# Designing a minibinder against acireductone dioxygenase

An exposed strand edge offers a binder backbone hydrogen bonds, but almost any strand can supply those, so recognition also depends on fitting the side chains around it. At this site on acireductone dioxygenase from Bradymonadales, that means matching a mixture of charged, aliphatic and aromatic groups.

Target sequence: MAEIRIHGSDTVLSDPAKIKEFVVGYGLDYENWNIDKLHTEEAKNLKADSEQERILAVFADEIATLKERGGYQAADVISLSPDTPNLDELLAKFDKEHEHSEDEVRFVVDGRGVFTIHTPDDTIFDVEVHPGDLLVVPEGTWHWFDLCEDKTIKCIRIFTSKDGWVAEYRDA

Starting binder, 82 residues: RVKVSKEGNKIKLRGENKNGVILYADLYFEDGIFRNLVYDSNGKELLFHQADISSFTLEESYEYMKEYKDYLINDEFYVYLQ

Predicted complex (target, then binder):
């Protein structure tokens, strides 16, 4: 389950209902999906050309619901681990505070990571996400991402309208 | 650098960054669905992207796929993993 740590405070939130209430108050969203679906015989029997494609198929109904609700158009699966080529260089790029021109929707399949959110009222908090956690970071939200000590995450990314995933490059 | 070849219905890319790291990509279309699998030299899958582009104009499809190819020849491929 996810955990929130508020910077400048001893506050830690680990109850899912309190986590959702907290992030919704800042315009984010949080859900927990049934990660155990991935390990069922139904999931193992799904036909796919790759493990990543099978993972998308397992959560197809949840993804479709998000697409209907939020107008999301595409999905992928990414995987990072200690043996990912150039991982240290890549992580140095992730830890810079940034924003996106579209919603950032991430569902954790395996491993873990930390999103640090910087709100307009200057509250900063960490959201540590684990398998089964879905986090929605709306467009324009200042944030960055770090891997945990195990440097491992696999997640489904869900993209908004076709305009959002056909990016216009903006140099910083 | 990017090398491009074709194997059946797949377009296969091989990219090498300035540090000598090699990534491969298989791109294929079926029934209006674009699929892309990225993997390392050991066959470890790093990314699988799936998109219904059946409604894309020709220009939108070109820009989508051009951006992806340019991505492999730059040291910036992993920027979009955020």
């Amino acid at each position: 389950m996810a955990e929130i740590r508020i910077h400048g405070s001893d506050t830690v939130l680990s109850d899912p209902a309190k986590i959702k209430e907290f992030v919704v108050g800042y315009g984010l969203d949080y859900e927990n999906w049934n990660i155990d679906k991935l390990h069922t015989e139904e999931a193992k029997n799904l036909k796919a050309d790759s493990e990543q494609e099978r993972i998308l198929a397992v959560f197809a109904d949840e993804i479709a619901t998000l697409k209907e609700r939020g107008g999301y158009q595409a999905a992928d699966v990414i995987s990072l681990s200690p043996d990912t080529p150039n991982l240290d260089e890549l992580l140095a790029k992730f830890d810079k505070e940034h924003e996106h021109s579209e919603d950032e929707v991430r569902f954790v399949v395996d491993g873990r990571g930390v999103f640090t959110i910087h709100t307009p009222d200057d509250t900063i908090f960490d959201v540590e996400v684990h398998p089964g956690d879905l986090l929605v970071v709306p467009e324009g939200t200042w944030h960055w991402f770090d891997l945990c000590e195990d440097k491992t995450i696999k997640c489904i990314r869900i993209f908004t309208s076709k305009d959002g995933w056909v990016a216009e490059y903006r140099d910083a | 650098r990017v090398k491009v070849s074709k194997e059946g219905n797949k377009i296969k890319l091989r990219g090498e960054n300035k540090n000598g790291v090699i990534l491969y990509a298989d791109l294929y279309f079926e029934d209006g669905i674009f699929r892309n699998l990225v993997y390392d030299s050991n066959g470890k899958e790093l990314l699988f992207h799936q998109a219904d582009i059946s409604s894309f104009t020709l220009e939108e499809s070109y820009e989508y796929m051009k951006e992806y190819k340019d991505y492999l020849i730059n040291d910036e491929f992993y920027v979009y993993l955020q």

The binder's fifth strand pairs with target Ala75, Val77 and Ser79, while its helix reaches target Leu90, Lys93, Lys162 and Trp165. Every structure and every effect on binding described here is computed rather than measured. Each variant is made from, and compared with, the working design, meaning the best so far. Replacements always refer to the binder.

## The helix and the neighboring sheet

Q: What does V79R, near the end of the helix, do?

A: It ranks higher and becomes the working design. Val79 only grazes target Lys93, whereas Arg79 lies against Leu90 and Lys93 and hydrogen-bonds through its backbone to target Asn86. Arginine's long hydrocarbon stem may repay the cost of bringing two positive charges together. The whole binder also shifts, so the gain need not be local.

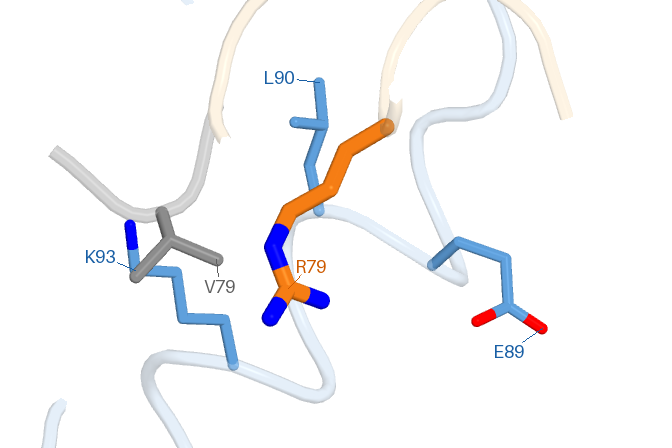
V79R beside target Glu89, Leu90 and Lys93, with the old binder laid onto the new pose, the old side chain gray, the new one orange and target residues blue. Dashes in these pictures mark polar contacts in a single prediction; some don't hold up in repeat predictions, and the text doesn't count them.

Q: How does Y64V, earlier in the helix, fare?

A: Predicted binding is weaker. Tyr64 rests against target Lys162 and Trp165 and hydrogen-bonds to the Lys162 backbone. With valine, which lacks both the reach and the hydroxyl, the binder cannot be placed reliably.

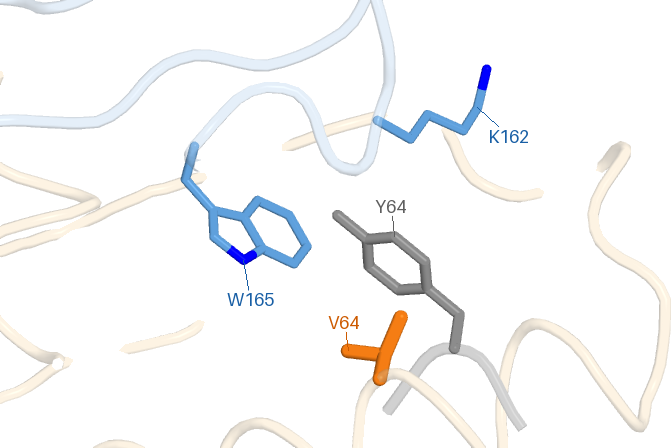
Y64V laid onto the earlier pose, with target Lys162 and Trp165.

Q: What about Q50F/D75Q, in the fifth strand and the helix?

A: The calculation disfavors the pair. Gln50 touches target Leu56 and pairs with the Ala75 backbone, while Asp75 forms a salt bridge with target Lys93. The variant has no dependable pose, and either the added bulk or the lost charge could be responsible.

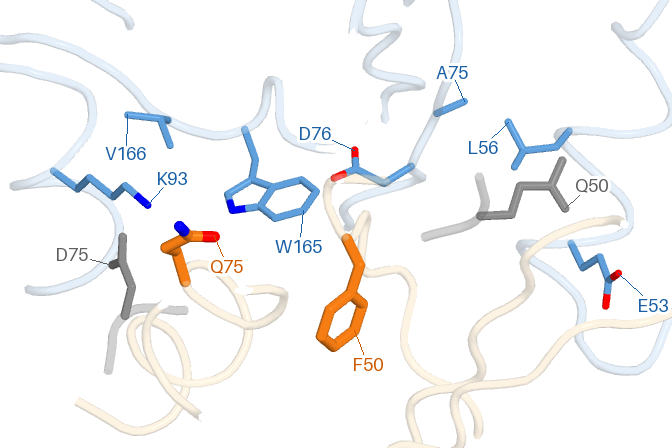
Q50F/D75Q laid onto the earlier pose, with target residues including Leu56, Ala75 and Lys93.

Q: What follows from L37V/Y80F, in the fourth strand and the helix?

A: This variant ranks lower. The shorter Val37 no longer reaches target Ser50, and Phe80, lacking tyrosine's hydroxyl, keeps target Leu90 but loses Thr84. Binder Glu45 also lets go of target Glu51. The two replacements' effects cannot be separated.

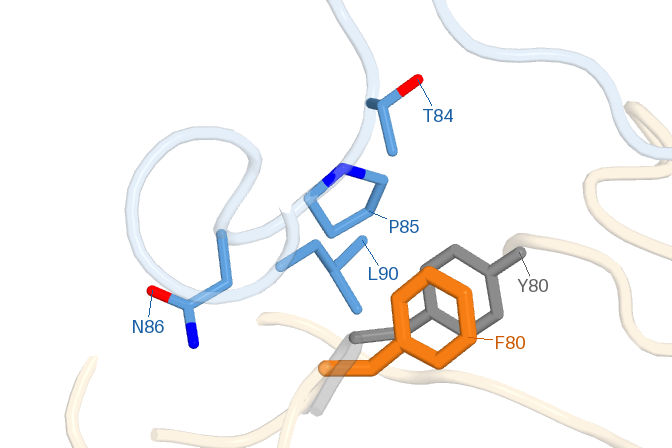
Y80F with target Thr84, Pro85, Asn86 and Leu90.

Q: What happens with F48L, in the middle of the fifth strand?

A: Predicted binding is far weaker. Phe48 pairs with the backbone of target Val77 and nestles against Gln52, Glu53 and Leu56. Leucine yields no trustworthy complex, suggesting that hydrophobicity alone cannot substitute for the broad, flat ring.

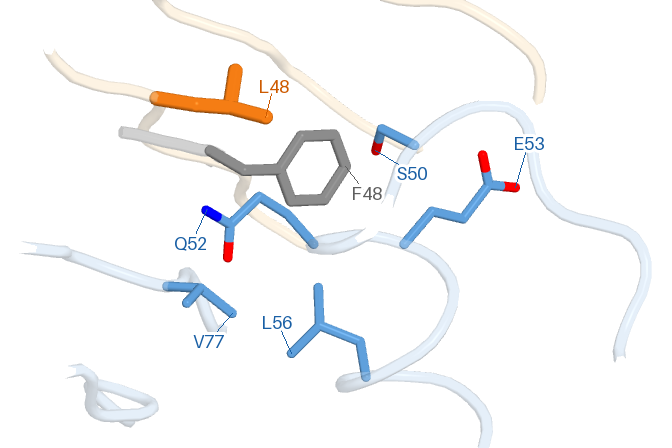
F48L with target Ser50, Gln52, Glu53, Leu56 and Val77.

Q: How does the helix respond to E67D/E76V?

A: The calculation favors this variant, and both replacements are carried forward. Glu67 has no steady partner, while Asp67 just brushes target Trp165. Val76 gives up the salt bridge that Glu76 makes with target Lys93. These contacts do not explain the gain, but they show that this bridge is dispensable here.

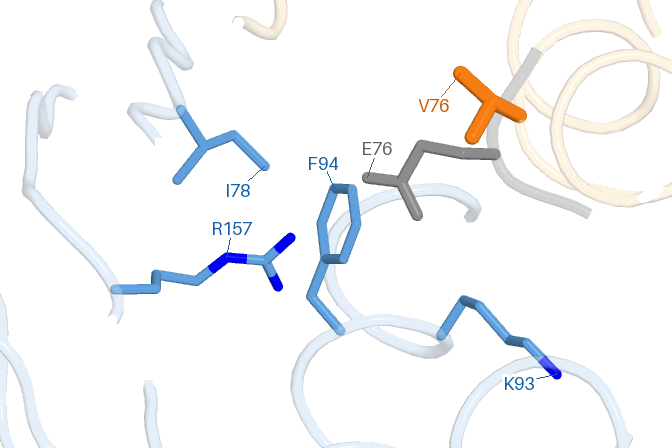
E76V with target Ile78, Lys93, Phe94 and Arg157.

## The pairing strand and its approach loop

Q: What does L46V/F48T do in the fifth strand?

A: It ranks far lower. In the working design, Leu46 and Phe48 pair with target Ser79 and Val77, but the variant's placement is uncertain. Valine and threonine generally suit strands, so loss of the ring is the likelier cause, as F48L suggests, although Val46 may contribute.

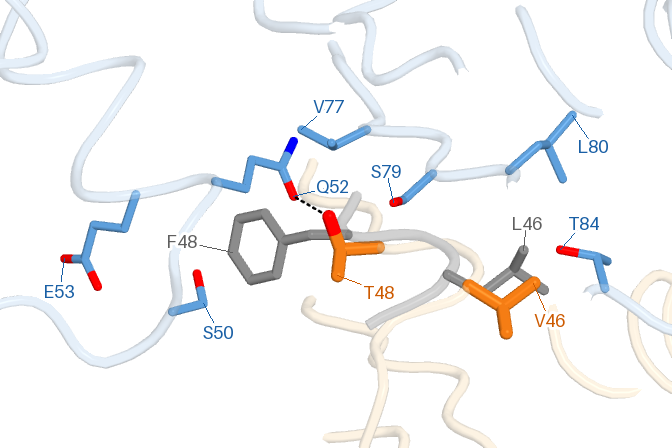
L46V/F48T with target residues including Gln52, Glu53, Val77 and Ser79.

Q: And E45I/L46I, where the loop enters that strand?

A: Predicted binding weakens. Glu45 lies along target Ser50, Glu51 and Gln52, hydrogen-bonding to the backbone of the latter two. Ile45 cannot accept such bonds and only touches Gln52. Ile46 preserves the pairing with target Ser79, which points toward position 45 without isolating it.

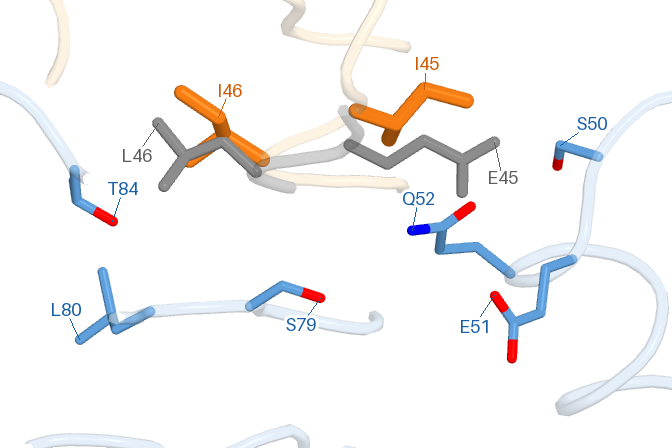
E45I/L46I with target residues including Ser50, Glu51, Gln52 and Ser79.

## Positions outside the contact surface

Q: What is the effect of E30S, in the third strand?

A: It ranks higher and joins the working design. Neither glutamate nor serine makes a lasting target contact here, so the interface offers no explanation. An effect on the binder's charge or sheet is possible.

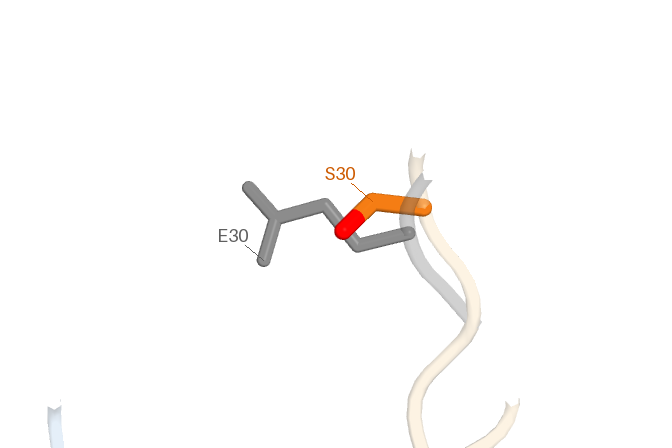
E30S, with no target residue close enough to be drawn.

Q: How does N74M, in the helix, compare?

A: It is strongly disfavored by the calculation. Asn74 has no steady target partner, yet methionine leaves the complex poorly defined. The contacts do not account for this, though the binder's own structure might be disturbed.

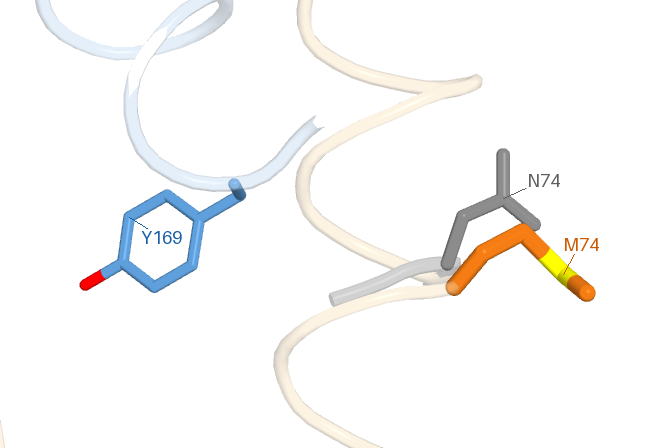
N74M with target Tyr169.

## Around the target's tryptophan

Q: What comes of H49L/R79V, which alters the fifth strand and restores the original valine?

A: The variant ranks far lower. Leu49 keeps histidine's contacts with target Asp76 and Trp165 and adds Tyr169. Val79 keeps the backbone bond to target Asn86 but trades Lys93 for Leu90 and Ala172. Other contacts appear, while a salt bridge that binder Asp67 now makes with target Lys162 disappears. Undoing V79R plausibly contributes, but H49L is not tested alone.

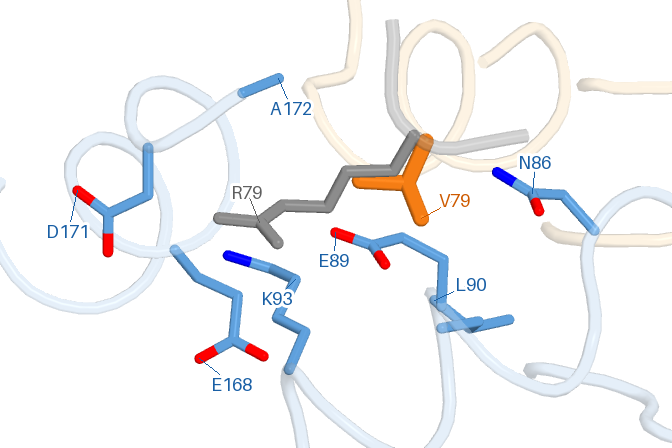
R79V with target residues including Asn86, Leu90, Lys93 and Ala172.

Q: What does D67L do in the helix?

A: Predicted binding is much weaker. Asp67 pairs its charge with target Lys162 and sits against Trp165. Leucine might suit a tryptophan, but it cannot form the salt bridge, which may be why no convincing pose emerges.

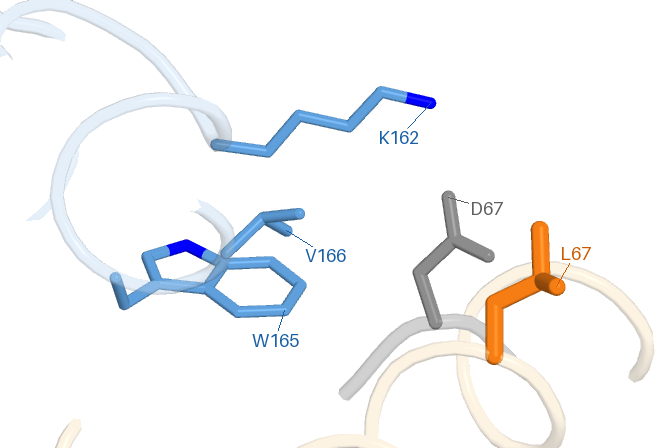
D67L laid onto the earlier pose, with target Lys162, Trp165 and Val166.

Q: How does F48A/Y68V, spanning strand and helix, fare?

A: The calculation strongly disfavors it. Ala48 retains target Gln52 and the pairing with Val77 but loses Glu53 and Leu56. Tyr68 leans on target Trp165, which Val68 only skims. Strand pairing thus seems insufficient without the surrounding packing, though each ring's share is unknown.

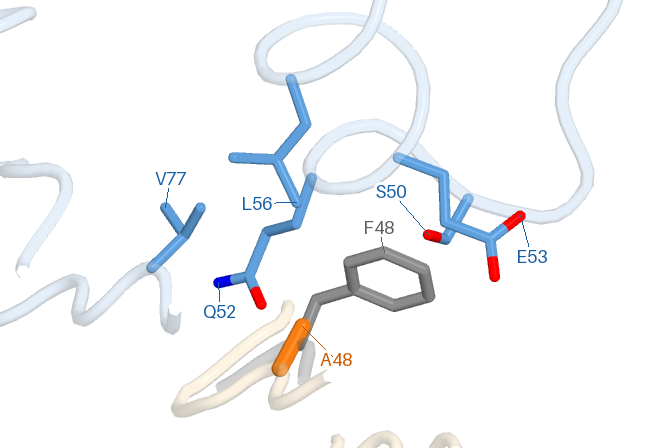
F48A with target Ser50, Gln52, Glu53, Leu56 and Val77.

Q: What about L37A/Y68D, in the fourth strand and the helix?

A: It ranks far below the working design. Ala37 loses target Ser50, Asp68 loses target Trp165, and the binder shifts. Both positions appear to prefer larger side chains, but neither is changed alone.

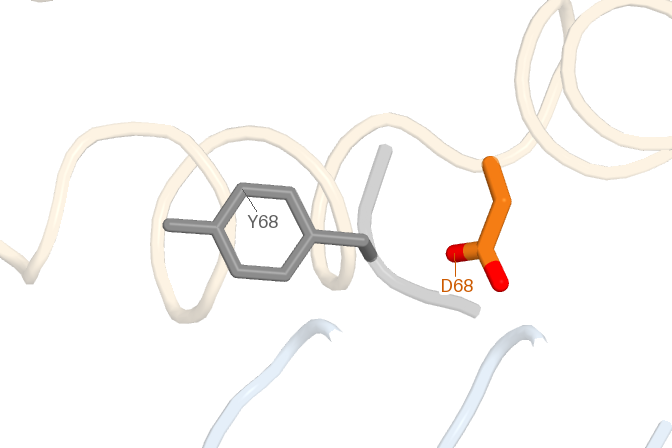
Y68D with the old binder laid onto the new pose and no target residue close enough to be drawn.

## Beside the target's acidic helix

Q: What is the result of R35Y, in the fourth strand?

A: Predicted binding is far weaker. Arg35 lies against target Glu53 and forms a salt bridge with it, whereas Tyr35 hardly meets it. A flexible, positive side chain appears to suit this carboxylate better than a neutral ring.

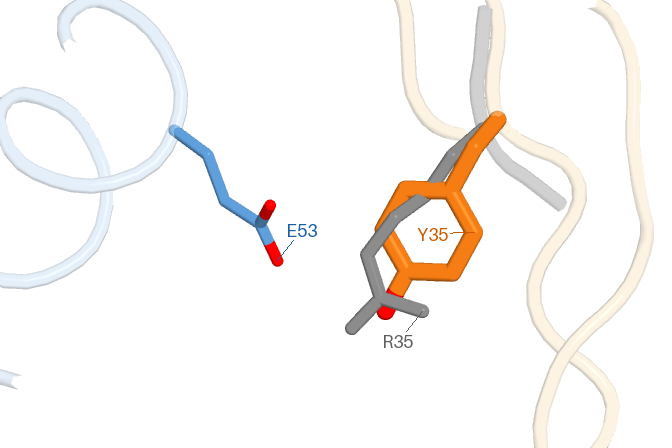
R35Y with target Glu53.

Q: What does the loop replacement E45I do alone?

A: It ranks far lower. Glu45 hydrogen-bonds to the backbone of target Glu51 and Gln52 at the start of a helix, where a carboxylate is often well suited. With isoleucine, no reliable complex is found. The penalty exceeds that of E45I/L46I, but position 46 and the working design both differ, so the reason is unclear.

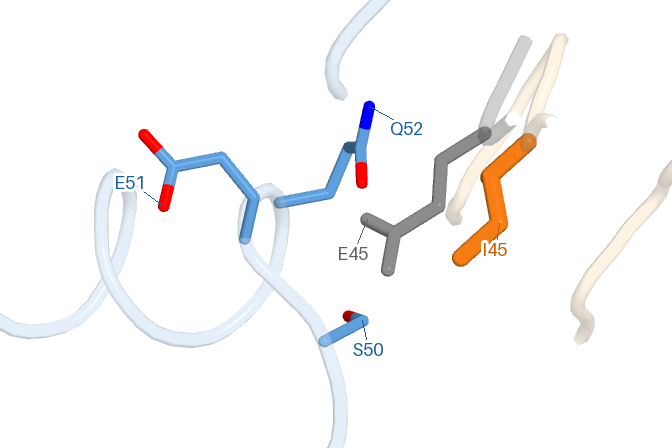
E45I with target Ser50, Glu51 and Gln52.

## The whole interface

The best design carries E30S/E67D/E76V/V79R. It ranks far higher than the start, and its interface is predicted with confidence.

Final sequence: RVKVSKEGNKIKLRGENKNGVILYADLYFSDGIFRNLVYDSNGKELLFHQADISSFTLEESYEYMKDYKDYLINDVFYRYLQ

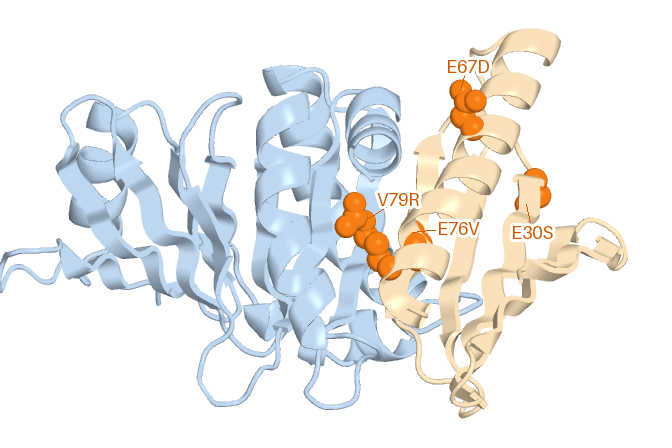
The final complex, with the target pale blue, the binder pale orange and side chains that differ from the start as orange spheres.

The predictions favor a binder whose residues 46, 48 and 50 pair with target Ser79, Val77 and Ala75, supported by well-matched side chains. Single replacements argue for an aromatic ring at 48 against target Gln52, Glu53 and Leu56, a positive charge at 35 for target Glu53, and a hydrogen-bond acceptor such as glutamate at 45.

On the binder's helix, they favor tyrosine at 64 and aspartate at 67 beside target Lys162 and Trp165, and arginine over valine at 79. Evidence for Leu37, Tyr68 and Tyr80 is less direct, coming only from paired replacements. Away from the contacts, Ser30 and Asn74 are preferred for unexplained reasons. The changes to avoid, by these predictions, are shrinking the interface's aromatic rings and putting hydrophobic side chains in place of the charged ones at 35, 45 and 67.